Client: What surface of the target does the binder cover?

Consultant: A patch of strand and loops, with exposed nonpolar side chains bordered by several acids and a lysine. The target is the catalytic domain of components of various dehydrogenase complexes from Methylobacterium, possibly just one domain of it.

Client: Here is the target: MSASLPVALPDIGDFKDVPVVEILVKPGDRIAVDDLLISIESDKATMEVPSPVAGIVSEILVAPGTRVSQGTPILMVDTSGEAGAPAPAASSPAPQPPAPHAPRPRRGPGSPGSPGGR

And the starting binder: SNEKQKKESIKILEEIIDIIDDYLEKNGEPSPEFFKKLKKILKKYNPENFEKPLKRIFKKLQKIIKNPPPGDDLAEELKFIRIEAKWQIKRLKK

Structure prediction before any mutation:
Amino acid sequence: MSASLPVALPDIGDFKDVPVVEILVKPGDRIAVDDLLISIESDKATMEVPSPVAGIVSEILVAPGTRVSQGTPILMVDTSGEAGAPAPAASSPAPQPPAPHAPRPRRGPGSPGSPGGR
Amino acid sequence: SNEKQKKESIKILEEIIDIIDDYLEKNGEPSPEFFKKLKKILKKYNPENFEKPLKRIFKKLQKIIKNPPPGDDLAEELKFIRIEAKWQIKRLKK
């Protein structure tokens, strides 16, 4: 049996909906507590987000350009095989399924086209 | 035991947060006083004696002292460092 935990973005103060700049891990990577998982940025600065747990990355839930806030799940970690288990997993009270809805950018109007139609 | 090291680490992080909060509250330009306070903390504490996450915070502060970004950029970078410091205090108090 495997135990897979969602790892959520920690408290980032007054920042909200910040874009991910870089994903520093990939599925299958072994990570330890405090290993860097992703970089996020504001208009002026960037920071790296450390892992609260140790384990094997099972899935990446975000991509560069994805906007994230406190509580947004960023990856899944399988902790079932780790010696020295991490702190109890009661850190996230409400894991959310990813919404299938993405805001669709409006397509620009087509060029003023000929009415071609054939 | 490591309890004394944890308490010292928390104290350092709280001092860093206080200095950052004072700068952010004044909504002002980087002043020589702000940088003197940061330098004093970094000289008082040897970063090689601390865990990797605290070393990372110290290195970011050292970069700011050596090459300070323009005021708005500095404020946001300090806000991120403040957040990192709060994460480490929370971890150490567990």
């Amino acid at each position: 049996m495997s135990a897979s935990l969602p790892v959520a973005l920690p408290d980032i103060g007054d920042f909200k909906d910040v874009p991910v700049v870089e994903i520093l891990v990939k599925p299958g990577d072994r990570i330890a507590v405090d290993d860097l998982l992703i970089s996020i940025e504001s208009d002026k600065a960037t920071m790296e987000v450390p892992s609260p747990v140790a384990g094997i990355v099972s899935e990446i839930l975000v991509a560069p350009g994805t906007r994230v806030s406190q509580g947004t799940p960023i990856l899944m970690v399988d902790t079932s095989g780790e010696a020295g288990a991490p702190a109890p997993a009661a850190s996230s009270p409400a894991p959310q399924p990813p919404a299938p809805h993405a805001p669709r950018p409006r397509r620009g109007p087509g060029s003023p086209g000929s009415p071609g139609g054939r | 035991s490591n309890e004394k090291q944890k308490k010292e680490s928390i104290k350092i992080l709280e001092e860093i947060i206080d200095i950052i909060d004072d700068y952010l509250e004044k909504n002002g330009e980087p002043s020589p006083e702000f940088f003197k306070k940061l330098k004093k903390i970094l000289k008082k504490y040897n970063p090689e004696n601390f865990e990797k996450p605290l070393k990372r915070i110290f290195k970011k502060l050292q970069k700011i002292i050596k090459n300070p970004p323009p005021g708005d950029d500095l404020a946001e970078e300090l806000k991120f460092i403040r957040i990192e410091a709060k994460w480490q205090i929370k971890r150490l108090k567990k």

Consultant: The complexes are modelled, so every structure and binding outcome here is a prediction, not a measurement. The binder meets the target through helices 3 and 4.

Client: What about I83→F? On helix 4, the binder's I83 rests against the target's I12, G13, F15 and M47.

Consultant: That gives a large predicted loss, with no reliable placement on the target. The ring is probably too bulky for this nonpolar spot.

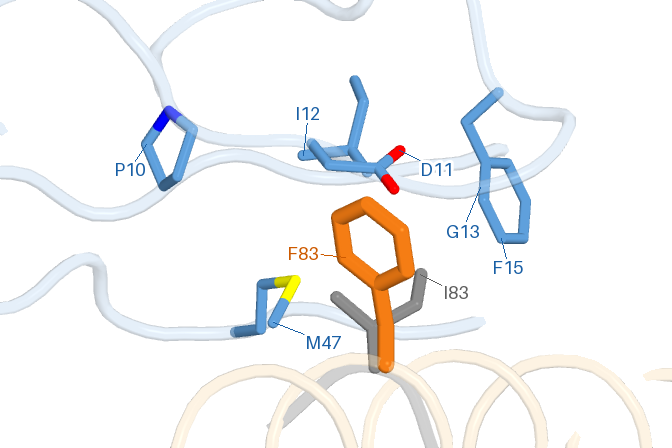
I83→F overlaid on the earlier pose near target I12, F15 and M47, with the old side chain gray, the new one orange and target residues blue. Here and below, any dashes link polar atoms that lie close in one sampled model; a bond that most other predictions lack is treated as absent in the text.

Client: And R56→N, on helix 3? The arginine lies against the target's L36.

Consultant: Predicted affinity falls, and the pose becomes uncertain. Asparagine may lack the reach to cover L36, and it has no positive charge for the nearby acids.

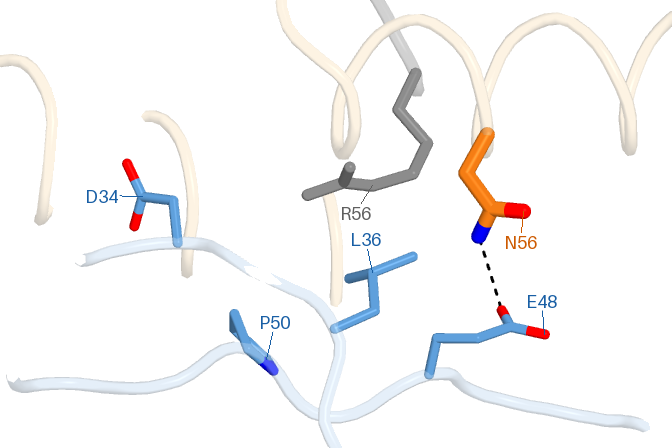
R56→N with target D34, L36 and E48.

Client: Suppose R56→A comes with I83→M, changing the contacts with L36 and the nonpolar spot.

Consultant: This mutant scores far below the starting design and finds no dependable pose. Lost reach or lost branching could be responsible; I can't separate them.

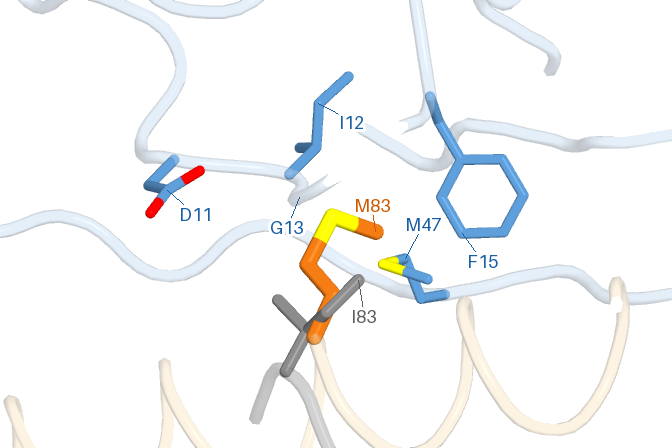
I83→M with target I12, F15 and M47.

Client: How about E76→R with R91→A, both on helix 4? E76 touches the target's F15 and K44 and hydrogen-bonds to S42, while R91 grazes D34.

Consultant: It is much less likely to bind, by the model, and its position is unresolved. Arginine beside the target's K44 could be repelled, though either mutation might contribute.

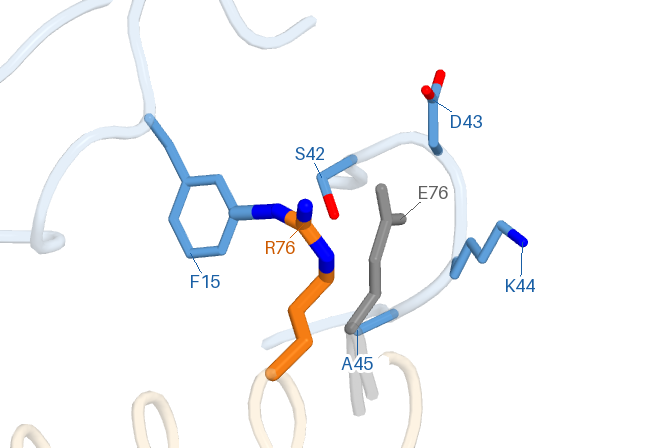
E76→R with target F15, S42 and K44.

Client: Take L38→I on helix 2 and K59→R on helix 3. Neither position keeps contact with the target.

Consultant: Predicted affinity holds about level. Both replacements are conservative and stay off the interface.

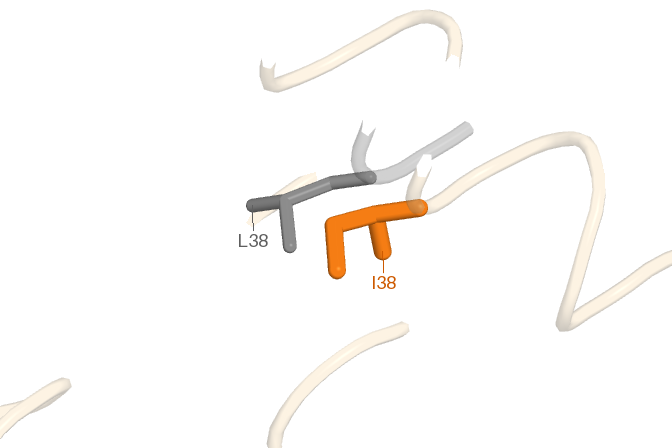
L38→I, with no target residue near enough to draw.

Client: What does E76→R do alone, at its site beside F15, S42 and K44?

Consultant: It causes a large predicted loss, again without a trustworthy pose, so R91→A isn't needed for that result. A longer, positive side chain probably sits badly beside K44.

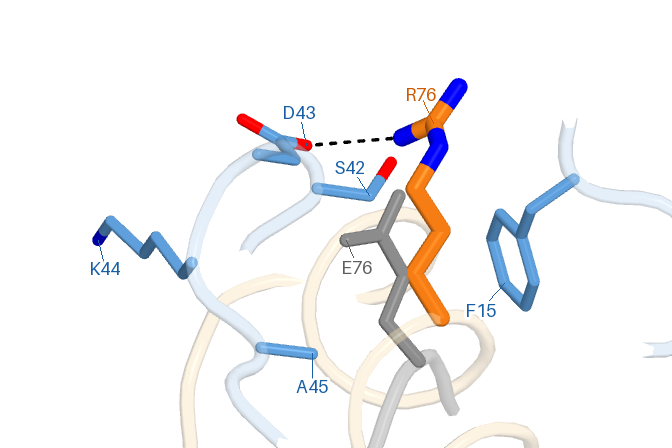
E76→R with target S42, D43 and K44.

Client: And E84→Q with Q88→K, on helix 4? E84 touches the target's M47 close to E48, another acid, and Q88 only brushes D34.

Consultant: The pair is more likely to bind, by the model, and becomes the working design. Q84 keeps M47 and hydrogen-bonds to the E48 backbone. K88 makes a salt bridge with D34, whose backbone also gains a hydrogen bond from the binder's R56. Less repulsion and more attraction may both help.

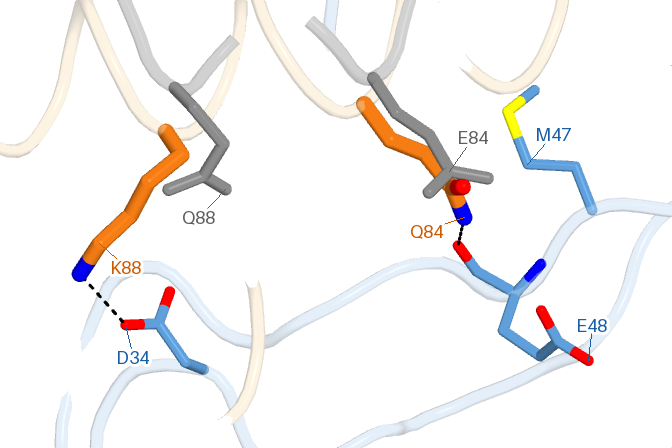
E84→Q and Q88→K with target D34, M47 and E48.

Client: What about L54→V on helix 3 with E77→N on helix 4? L54 has no lasting target contact, and E77 now just skims A45.

Consultant: A predicted gain, so both are carried forward. N77 settles against A45, V54 stays off the interface, and the binder's E51 no longer sits near the like-charged D34. Shedding negative charge may suit this acidic surface, but neither mutation is isolated.

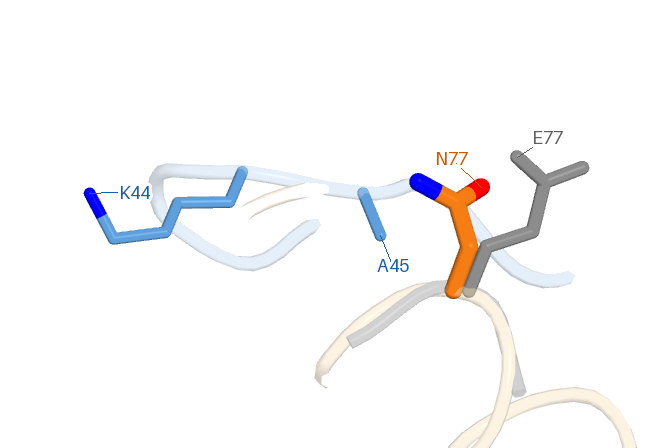
E77→N with target K44 and A45.

Client: Consider E76→N with F80→I. E76 holds F15, S42 and K44; F80, also on helix 4, covers F15, S42, A45, T46 and M47.

Consultant: It scores about even with the working design, which stays. N76 only grazes D43, I80 keeps F15, A45 and M47, and the binder's D73 and N77 lose packing. The contacts don't explain the tie, but in this pairing neither the acid nor the ring seems essential.

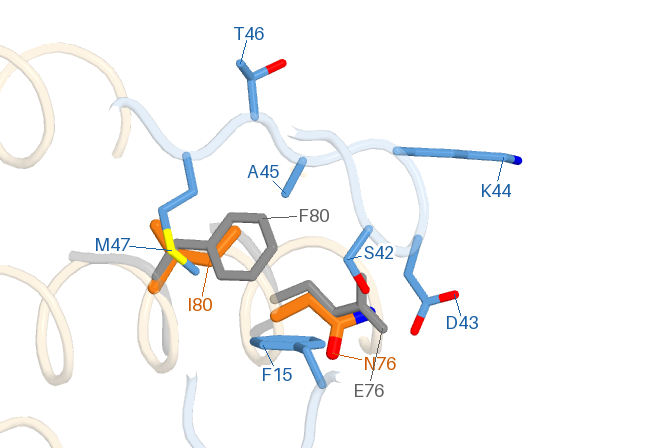
F80→I and E76→N with target F15, S42, A45 and M47.

Client: And R56→E with F80→Q? R56 touches L36 and the D34 backbone, and F80 spans the patch from F15 to M47.

Consultant: Predicted affinity falls sharply. E56 lands near the target's E48. Q80 hydrogen-bonds to S42 but sets a polar group against F15, A45 and M47. Repulsion and weaker nonpolar packing are both plausible causes.

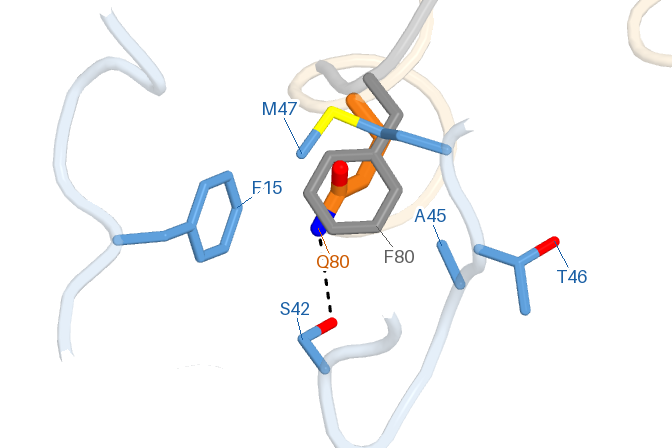
F80→Q with target F15, S42 and M47.

Client: How does K39→R fare? K39, on helix 2, has no regular target contact.

Consultant: There is essentially no predicted change, and it isn't kept. R39 also stays clear of the target, and the binder's N77 slips off A45 at no evident cost.

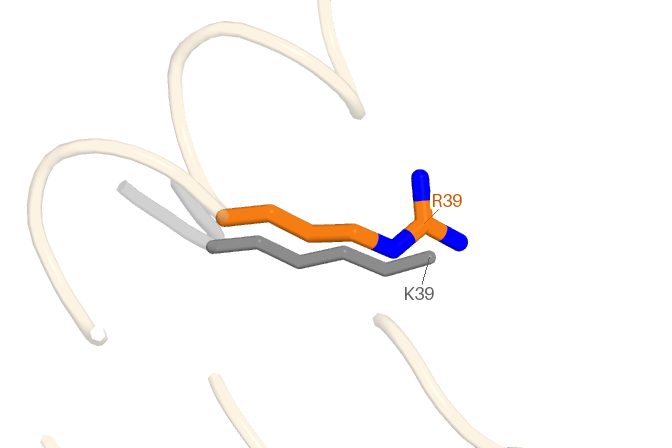
K39→R, with no target residue within drawing range.

Client: What of D73→W with I83→W? D73, on helix 4, leans on the target's K44, and I83 on I12, F15 and M47.

Consultant: The mutant scores far below the working design. W73 touches D43 and K44, while W83 abandons its old partners for P10, P50 and the D11 backbone. The binder's D72 gains a salt bridge to K44, but K52 loses one to D35 and E76 loses its bond to S42. Bulk at 83 may displace the helix, though W73 could share the blame.

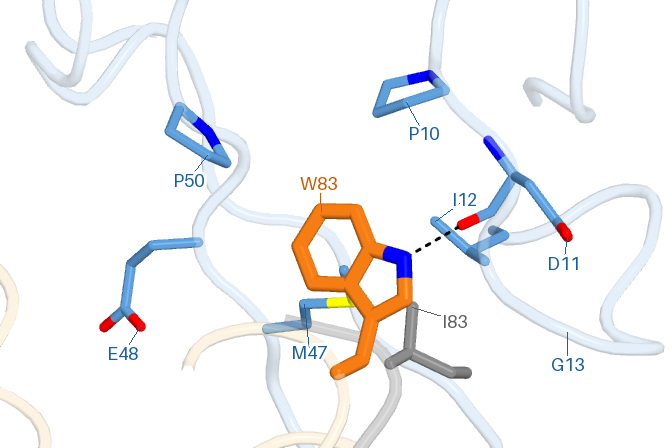
I83→W with target P10, D11, M47 and P50.

Client: And E76→W with W87→F? E76 contacts F15, S42 and K44. W87, further along helix 4, covers P10, D11, I12, M47, V49 and P50, and hydrogen-bonds to the D11 backbone.

Consultant: A large predicted loss. W76 touches the same residues without the hydrogen bond. F87 retains only P10, M47 and P50, and has no ring NH to offer D11. Crowding at 76 or reduced coverage at 87 could account for it.

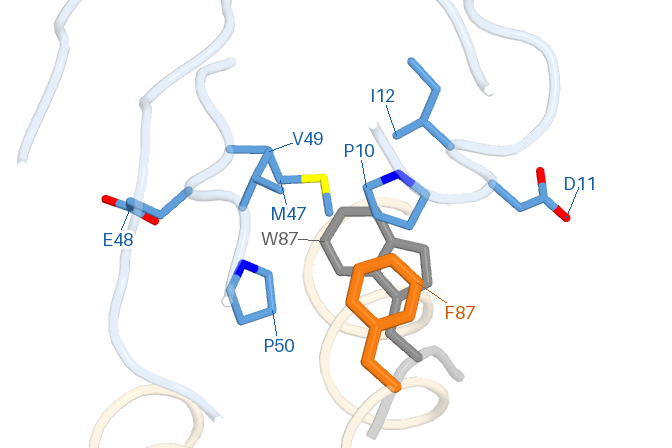
W87→F with target P10, D11, M47 and P50.

Client: What happens with K88→E? The lysine forms a salt bridge with the target's D34.

Consultant: It is less likely to bind, by the model. E88 faces D34 with the same charge, and the binder loses its K52 bridge to D35 and its R56 bond to D34. Repulsion probably loosens this whole edge.

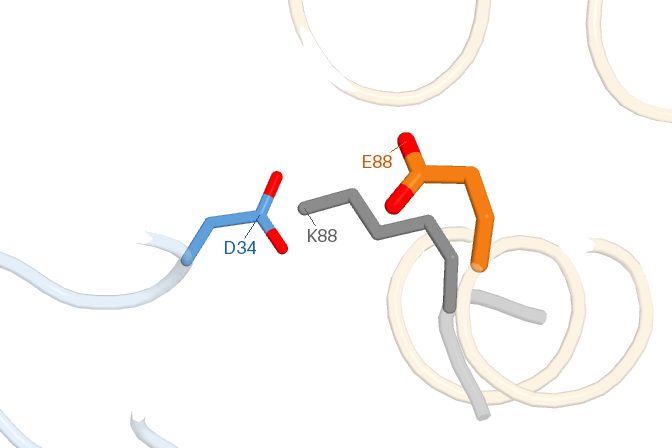
K88→E with target D34.

Client: And K94→Q, at the binder's tail, which has no persistent target contact?

Consultant: Predicted affinity rises, and this becomes the working design. Q94 makes no steady contact either, so the interface offers no explanation.

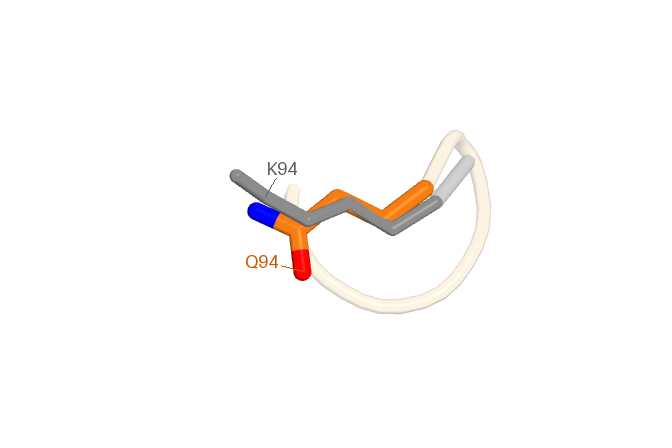
K94→Q, with no target residue close enough to show.

Client: How about Q5→L, Y23→F and D73→V? The first two are on helix 1, off the interface, and D73 touches the target's K44.

Consultant: This scores above the working design and replaces it. V73 still touches K44, L5 and F23 remain away from the target, and the binder's E51 returns near D34. Valine may suit the lysine's hydrocarbon stem, or the distant mutations may steady the fold.

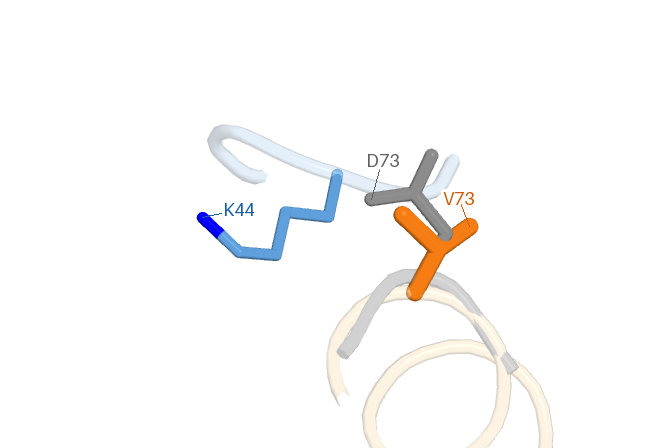
D73→V with target K44.

Client: And N2→P, R56→N and K63→R? N2 on helix 1 and K63 on helix 3 lack steady target contacts; R56 holds L36 and the D34 backbone.

Consultant: A predicted loss. N56 hardly reaches L36 and drops the hydrogen bond, while P2 and R63 stay clear. R56→N is the likely cause, since it also lowers predicted affinity alone.

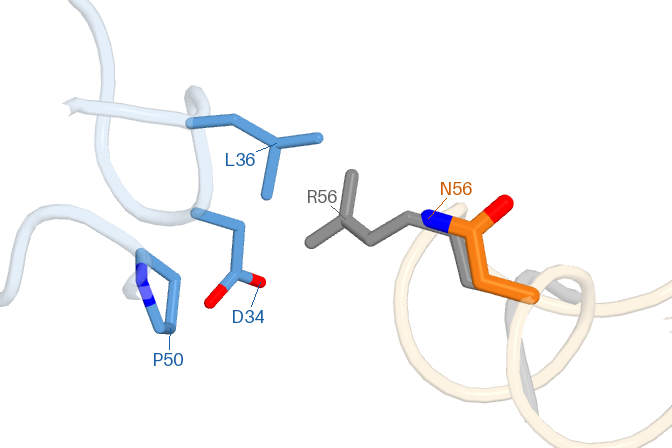
R56→N with target D34, L36 and P50.

Client: Which design comes out best overall?

Consultant: The one carrying Q5→L, Y23→F, L54→V, D73→V, E77→N, E84→Q, Q88→K and K94→Q. Its predicted affinity is far above the start's, with a confidently modelled interface.

Its sequence is: SNEKLKKESIKILEEIIDIIDDFLEKNGEPSPEFFKKLKKILKKYNPENFEKPVKRIFKKLQKIIKNPPPGDVLAENLKFIRIQAKWKIKRLKQ

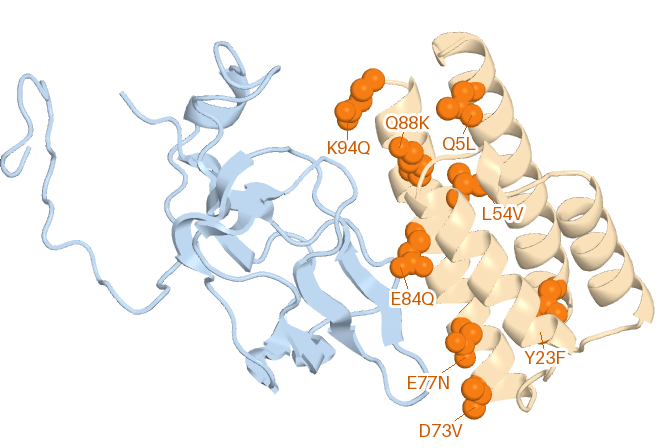
The final complex, with the target pale blue, the binder pale orange and side chains that differ from the start as orange spheres.

Client: So what does this target want from a binder?

Consultant: The predictions favor a nonpolar center on helix 4: a compact, branched I83 against the target's I12, F15 and M47, a hydrophobic residue at 80, and W87 covering P10 and P50 while bonding to the D11 backbone.

Around that, they favor positive binder side chains facing the target's acids: K88 and R91 at D34, K52 at D35 and K60 at E48, with the long R56 reaching L36. Neutral Q84 suits the approach to E48. Beside the target's K44, the binder's D72 and E76 supply negative charge, although N76 is tolerated alongside I80.

They argue against aromatic bulk at 83, arginine at 76, a short side chain at 56, and acids pointed at D34 or E48. Glutamine at 80, tryptophan at 76 and phenylalanine at 87 are also suspect, but each appears only in combination.